# Shaping a minibinder against a streptococcal competence protein

A histidine stands out on our target, a competence protein from Streptococcaceae: it lies among methionine and leucine side chains, next to an arginine, and its ring offers both packing and hydrogen bonding.

Target sequence: MLHDEKQDLHFWFQDIDELGKQYRQRGLYLFAGPVGSGKTTLMHELAKSLFKGQQVMSIEDPVEIKQDDMLQLQLNEAIGLTYENLIKLSLRHRPDLLIIGEIRDSETARAVIRASLTGATVFSTIHAKSIRGVYERLLELGVSEEELAVVLQGVCYQRLIGGGGIVDFASKDYQDHQPTSWNEQIDQLLKDGHITSLQAETEKIIYS

Starting binder, 75 residues: LSERQPRFMVGVAADAYQFVRDYARGRAREEAARTGGTDADIERAVEAAAQTFDDEQGKLMLEEVHRRLLIRVNQ

Computed backbone of the complex, before any changes:
């Protein structure tokens, strides 16, 4: 079912225009977080801002929200329209941006990497608990560190906390990423009275 | 989208149409071969599948193009 509703998402500390400055290079950009984090909304808002007036294609399973400013392709595996086949089809038309709805398996991860290696800019989503978790997940899906070094240009991680979005971003050194900015934002939400001490403890990211 | 959108959409739609049509033909070939058909039987099944696709899906795909929506191919 296609929805034509636009979801408003409040971000506590992020300005879309300022965040967009991180997306200057061609390559693969990933939007990560748990289910319901708002990552798809942010991805689409950035795509609209950065690629206004350009040829944007998406591949989704299913198309949840109609986007009049891009060409949305829906998966239908029963008739051969898989992520892999739709990516190949899309690349023949040389979109300025290819949005791939979600990386859930090795086949899709491989197809995303191949698309990115052609020089296209690719946005996609992935479930993970942190920016380091995104990197680990991609390795688990069979993507090599060498391939990631070539194509991966950024990872945006977010959650919906206290009624608003919290965002962290990395453009390098994903496996060593420090959650300093994330944890400072959590502390600010606590200080401002938007979340409890228990929520702050739960939402902080601690690797060691 | 840009003013280039109608040509872009038509091109993508045409490619998607041909892809799904060829997929249907491929499925028909595999089924006919699996059931022991002759080469002639197989080619008749492939042609019939292509015609059925054109009759059932082709009109829907053209309507999607005219509405600026991406082709939503029936299951």
């Amino acid at each position: 079912m296609l929805h034509d509703e636009k979801q408003d998402l409040h971000f506590w500390f992020q300005d879309i225009d300022e965040l967009g400055k991180q997306y200057r290079q061609r390559g693969l950009y990933l939007f990560a977080g748990p289910v319901g984090s708002g990552k798809t909304t942010l991805m689409h808002e950035l795509a609209k801002s950065l690629f206004k007036g350009q040829q944007v294609m998406s591949i989704e399973d299913p198309v949840e929200i109609k986007q009049d400013d891009m060409l949305q392709l829906q998966l239908n595996e029963a008739i051969g329209l898989t992520y892999e086949n739709l990516i190949k089809l899309s690349l023949r038309h040389r979109p300025d941006l290819l949005i791939i709805g979600e990386i859930r398996d090795s086949e899709t991860a491989r197809a995303v990497i191949r698309a990115s290696l052609t020089g296209a800019t690719v946005f996609s989503t992935i479930h993970a608990k942190s920016i380091r978790g995104v990197y680990e997940r991609l390795l688990e899906l069979g993507v090599s560190e060498e391939e990631l070094a070539v194509v991966l240009q950024g990872v945006c991680y977010q959650r919906l906390i206290g009624g608003g979005g919290i965002v962290d971003f990395a453009s390098k050194d994903y496996q060593d990423h420090q959650p300093t900015s994330w944890n400072e934002q959590i502390d600010q939400l606590l200080k401002d009275g938007h979340i409890t001490s228990l929520q702050a403890e739960t939402e902080k990211i601690i690797y060691s | 989208l840009s003013e280039r959108q109608p040509r872009f959409m038509v091109g993508v739609a045409a490619d998607a149409y041909q892809f799904v049509r060829d997929y249907a033909r491929g499925r028909a070939r595999e089924e006919a071969a699996r059931t022991g058909g002759t080469d002639a039987d197989i080619e008749r099944a492939v042609e019939a599948a292509a015609q059925t696709f054109d009759d059932e899906q082709g009109k829907l795909m053209l309507e999607e193009v005219h509405r600026r929506l991406l082709i939503r191919v029936n299951q």

The binder's first helix crosses this site. Its F8 and V12 cover target M57, L71 and H93, its D15 pairs with target R92 and H93, and its F19, V20 and Y23 meet the target loop around I79 and L81.

All structures and effects on binding here are computed, not measured. Each design is made from the template, the best sequence so far, which only an improvement replaces.

## 1. V20F

It would seem that V20F lowers predicted affinity. The valine rests against target I79 and L81, whereas the variant cannot be placed with confidence. A ring is probably too bulky for this spot.

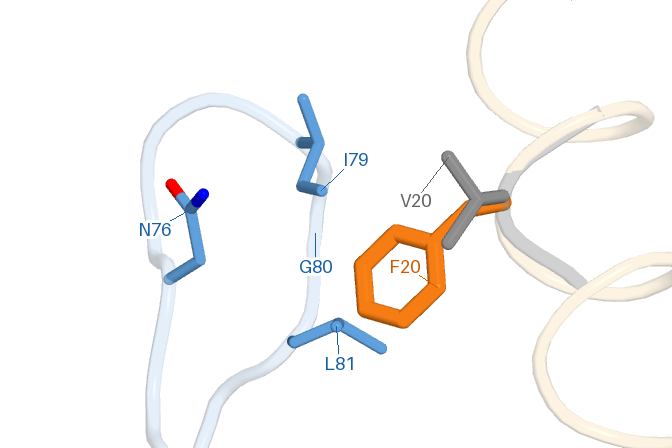
V20F laid onto the earlier pose, with the old side chain gray, the new one orange, and target N76, I79, G80 and L81 blue. In every panel, a dashed line is a polar contact in that particular model; a bond that most other predictions lack is treated as absent in the text.

## 2. L1Q+F19Q

With L1Q+F19Q in place, the target is predicted to be engaged about as well as by the template. Binder position 1 leaves target D69 and M70, and position 19 now only brushes target G80, L81, N85 and their neighbors. In the shifted pose, binder F8 reaches target P95 and binder R72 hydrogen-bonds to the backbone of target D68, which may compensate.

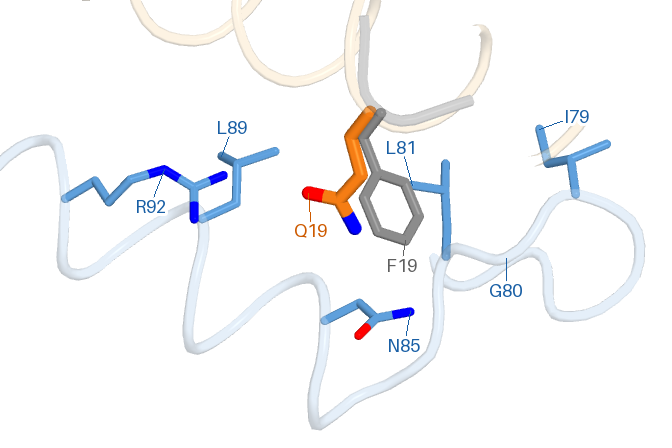
F19Q with target G80, L81, N85, L89 and R92.

## 3. R72S

Given R72S, the design is expected to roughly equal the template in binding. The arginine, in helix 3, only grazes target V63 and Q74, and serine makes no lasting contact. The pose shifts, but apparently the arginine contributes little.

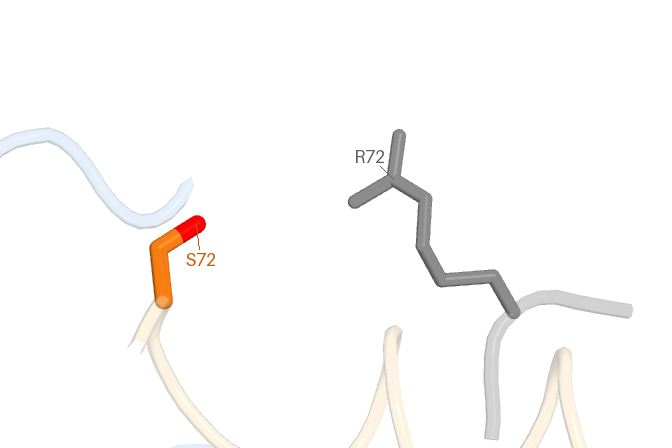
R72S, with the old binder laid onto the new pose and no target residue near enough to draw.

## 4. V12E

Relative to the template, V12E seems to disfavor complex formation in the prediction. Valine sits against target M57, L71 and H93; with glutamate, no reliable pose emerges. Burying a charge on this largely nonpolar patch likely costs too much lost hydration.

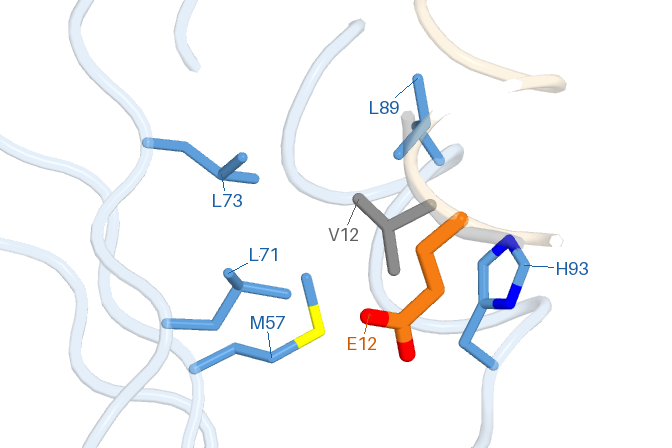
V12E laid onto the earlier pose, among target M57, L71, L73, L89 and H93.

## 5. F8L

In predicted binding, F8L puts the binder about on par with the template. Leucine keeps target M57, L71 and H93 but gives up Q55. As the pose moves, binder V12 gains target L73 and L89 while binder L70 loses its packing, perhaps an even trade.

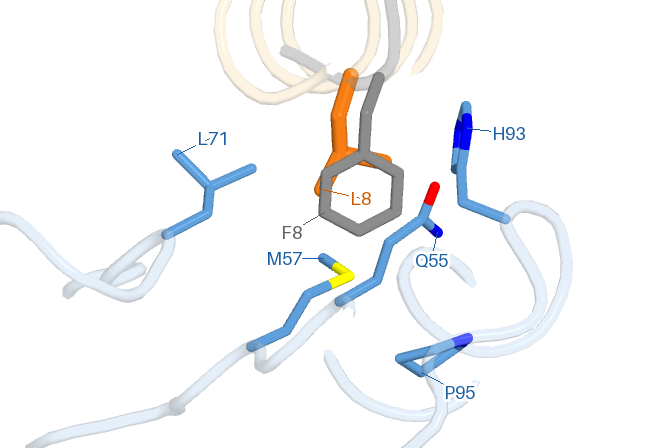
F8L beside target Q55, M57, L71 and H93.

## 6. F8M

F8M appears to leave computed affinity about where it was. Methionine retains target Q55, M57 and H93 but not L71, and a shift brings binder Q5 against target Q55. This patch seems to accept several hydrophobic shapes.

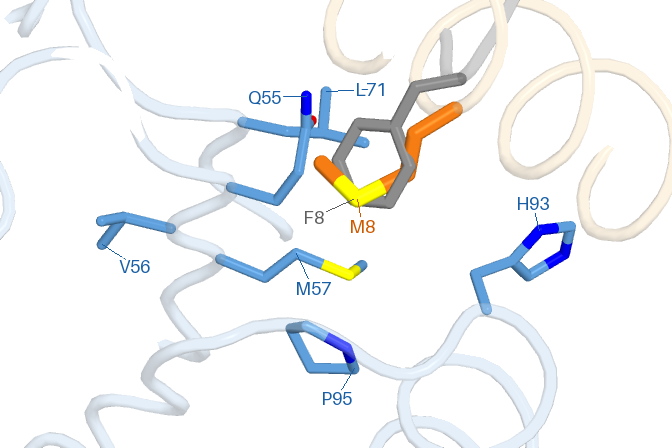
F8M beside target Q55, M57, L71 and H93.

## 7. V20Y

With V20Y in place, modelled engagement of the target is far worse than the template's. Valine's fit against target I79 and L81 again gives way to an uncertain pose. Both aromatic replacements suggest crowding, and tyrosine may add the cost of a buried hydroxyl.

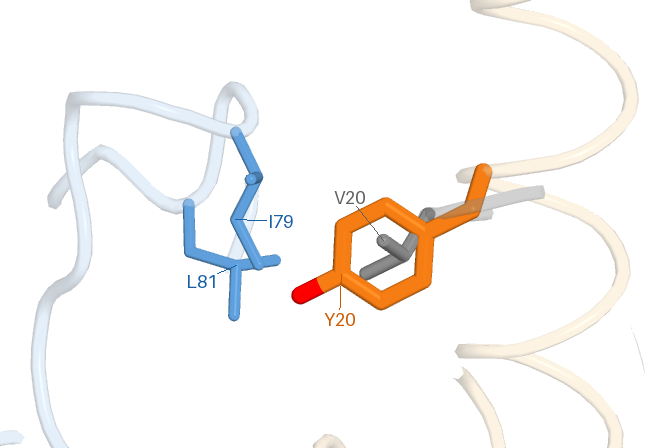
V20Y with target I79 and L81.

## 8. A16K

Given A16K, the design is expected to fall far short of the template in binding. The helix 1 alanine lightly touches target L89, and the lysine variant finds no dependable placement. A faint contact can evidently belong to a position with little room for a long, charged side chain.

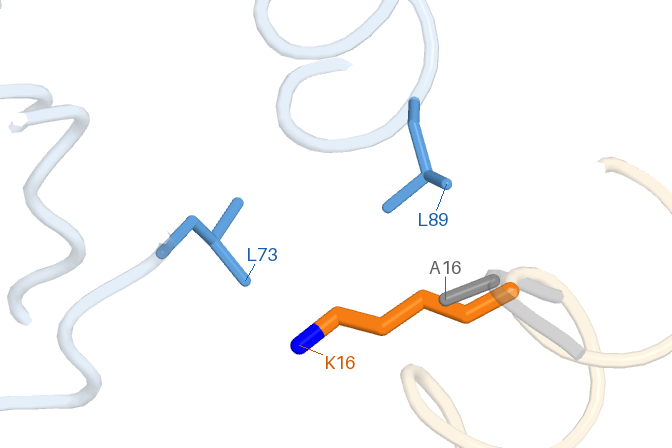
A16K laid onto the earlier pose, near target L73 and L89.

## 9. R68Q+V73I

R68Q+V73I seems to leave predicted complex formation essentially unaffected. In helix 3, V73 packs against target I79 and L81 and makes a backbone hydrogen bond to target N76. After a shift, isoleucine holds none of these, while binder position 68, previously free, skims target Q72. The contacts do not explain why the loss is tolerated.

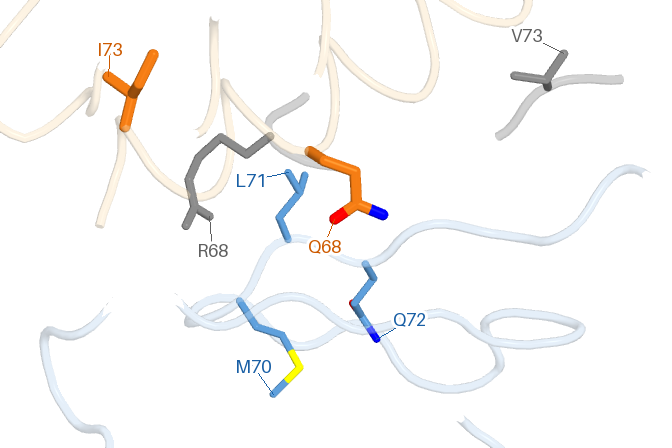
R68Q+V73I, with the old binder laid onto the new pose, near target M70, L71 and Q72.

## 10. R72I

In modelled binding, R72I leaves the binder roughly level with the template. Isoleucine settles against target Q74, which arginine only grazes, but binder L1 loses target D69 and M70, and binder L70 loses target L71. Gain and loss may cancel.

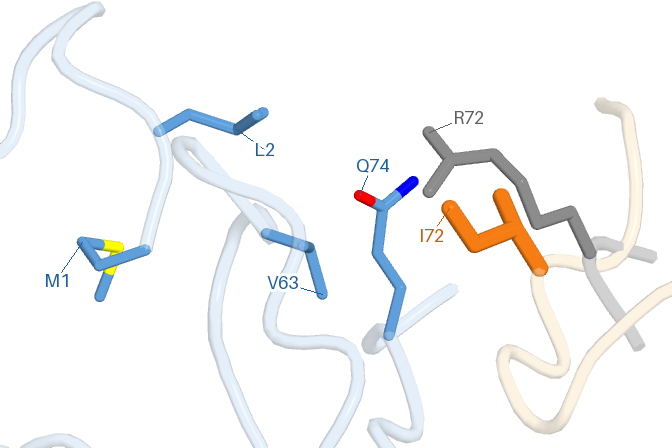
R72I with target M1, L2, V63 and Q74.

## 11. F19T

It would seem that F19T keeps predicted affinity about the same. Threonine still meets target L81 and N85, though not G80, and binder L1 and L70 shed contacts as the pose shifts. Position 19 apparently needs no ring. The starting binder remains the template.

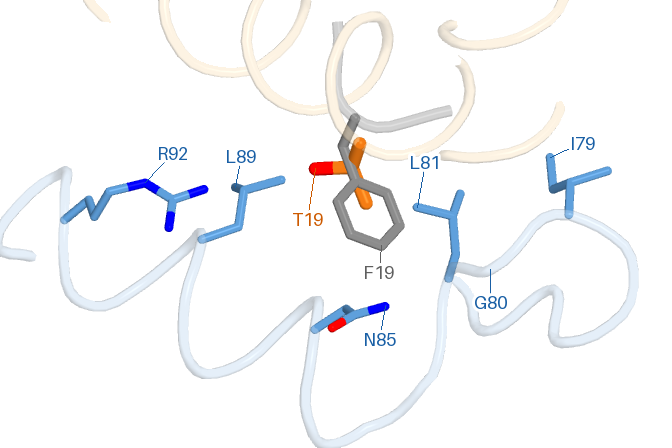
F19T with target I79, G80, L81 and N85.

## 12. F8W

With F8W in place, the target is predicted to be engaged better than by the template. Tryptophan keeps target Q55, M57 and L71 but releases H93, and the shifted pose loses packing by binder L1 and D15. Its broader ring may cover the patch more fully, although the contacts alone do not explain the gain. F8W is carried forward.

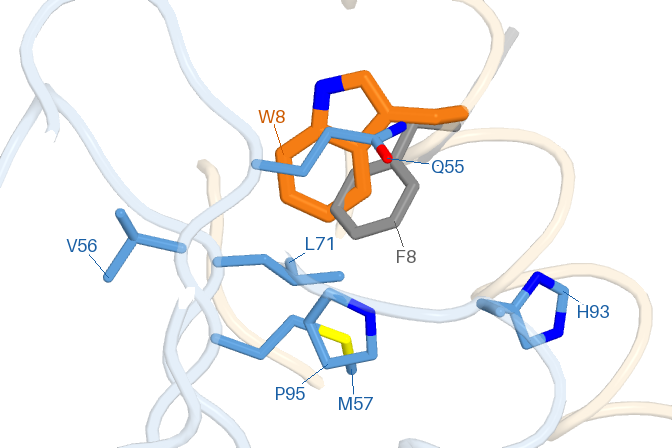
F8W beside target Q55, V56, M57, L71 and H93.

## 13. F19L

Given F19L, the design is expected to bind about as well as the new template. Leucine lies against target G80, L81 and N85 just as phenylalanine does, and binder V12 and D15 pick up target L89. Position 19 again looks permissive, and F19 stays.

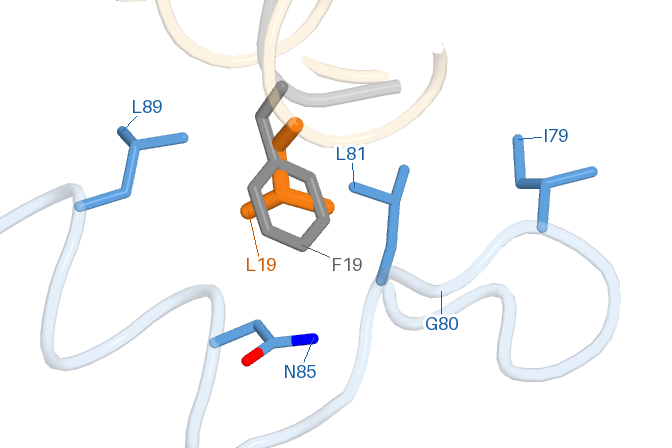
F19L with target G80, L81, N85 and L89.

## 14. G11D+L70F

Relative to the template, G11D+L70F is predicted to favor complex formation. Binder position 11, in helix 1, just brushes target H93 before and after. In helix 3, leucine's glancing contact with target Q72 becomes phenylalanine's packing against target K66 and Q72, whose methylene groups can support a ring. Binder D15 also gains packing with target L89 and H93. Neither change is tested alone, so the credit cannot be divided; both enter the template.

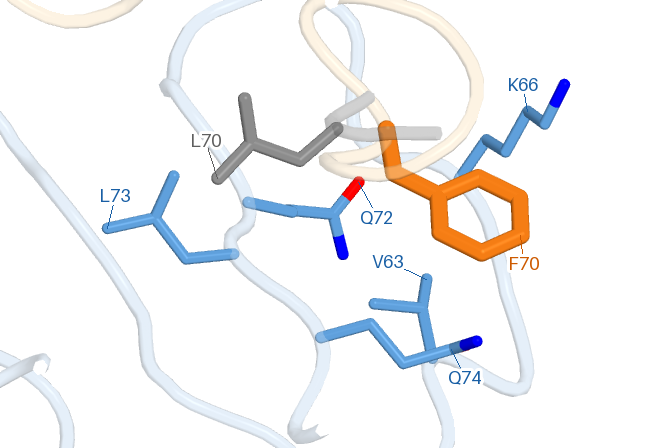
L70F with target V63, K66, Q72 and Q74.

## 15. L62P

In computed binding, L62P makes the binder about the equal of the template. Neither residue holds a steady contact with the target from this loop before helix 3, which may be why the swap matters little. L62 is retained.

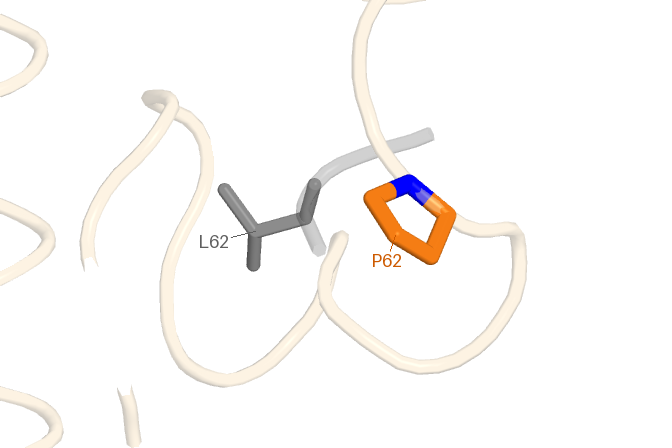
L62P, with the old binder laid onto the new pose and no target residue within drawing range.

## 16. E63P

E63P appears to leave predicted affinity far higher. Neither glutamate nor proline contacts the target steadily, yet the pose shifts: binder A16 now packs against target L89, and T52 and F53 of helix 2 reach target I79 and L81, respectively. Proline restricts the backbone and often suits the start of a helix, so it may act indirectly here, at the start of helix 3, by changing how the helices sit. E63P joins the template.

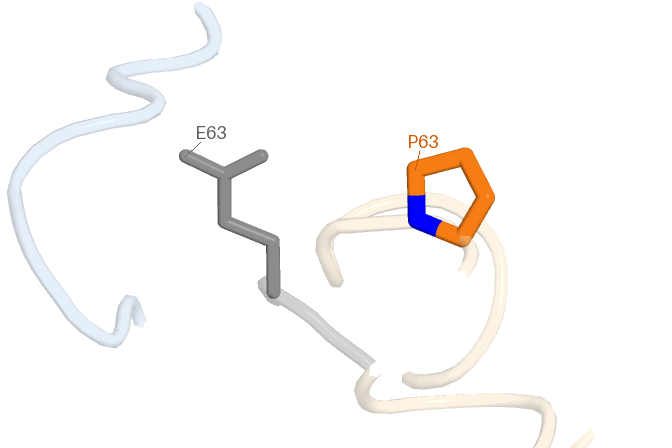
E63P, with the old binder laid onto the new pose and no target residue close enough to show.

## 17. Y23L

With Y23L in place, modelled engagement is far worse than the template's. Tyrosine spans target I79 and G80, while leucine reaches only G80. The pose moves, binder F19 loses target G80, and binder T52 and F53 come off target I79 and L81. The tyrosine plausibly supports the whole arrangement around this loop, and it is kept.

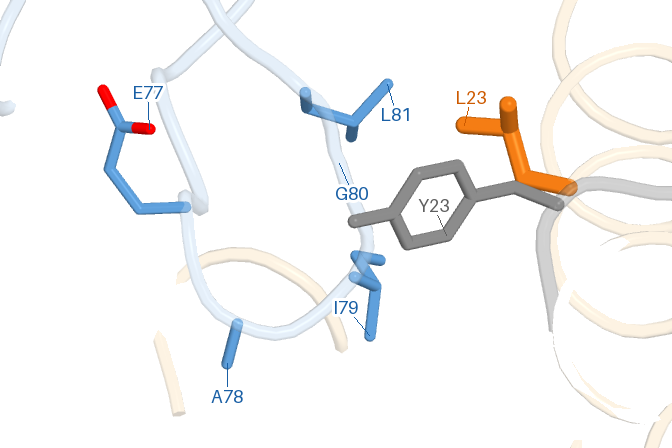
Y23L along target E77, A78, I79, G80 and L81.

## 18. F53N+E56L

Given F53N+E56L, both in helix 2, the design is expected to fall short of the template in binding. Phenylalanine's packing against target L81 dwindles to asparagine's light touch on I79 and L81. Leucine lies against target Q74 and N76 but cannot replace glutamate's hydrogen bond to N76. Binder A16 and L60 also lose packing. Either change, or both, could be responsible, and neither is kept.

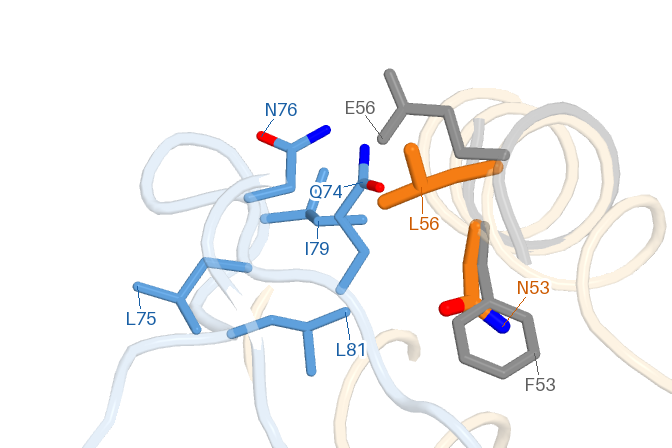
F53N+E56L with target Q74, N76, I79 and L81.

## What this target wants

The best design is that of step 16, carrying F8W+G11D+E63P+L70F. It is predicted to bind far better than the start, and its interface is modelled with confidence.

Final sequence: LSERQPRWMVDVAADAYQFVRDYARGRAREEAARTGGTDADIERAVEAAAQTFDDEQGKLMLPEVHRRLFIRVNQ

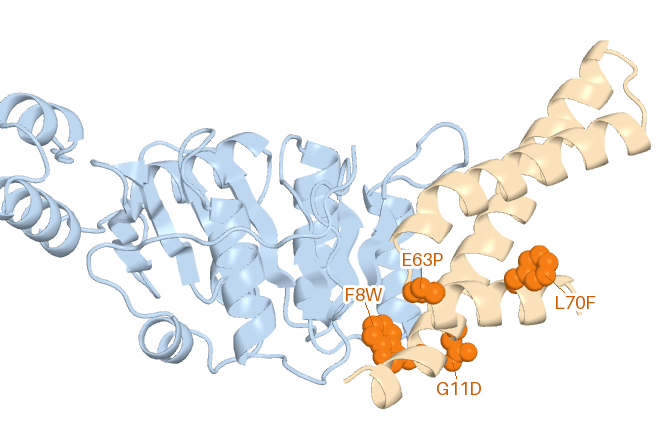
The final complex, with the target pale blue, the binder pale orange, and side chains that differ from the start as orange spheres.

The predictions favor a first helix with large rings at either end of the contact face and small nonpolar residues between them. Binder W8 covers target Q55, V56, M57 and L71, while binder Y23 lies over target I79 and G80. In between, binder V12, A16 and V20 fit the hydrophobic surface, and binder D15 forms a salt bridge with target R92 and a hydrogen bond with target H93, though D15 itself is never varied. Binder position 19 accepts polar and aliphatic replacements.

They also favor keeping binder F53 and E56 together, for packing against target L81 and hydrogen bonding to target N76. Binder P63 appears to help indirectly, and binder D11 and F70 are supported only as a pair.

What the predictions discourage in the binder is glutamate at 12, lysine at 16, an aromatic ring at 20, and trading the tyrosine at 23 for a shorter leucine.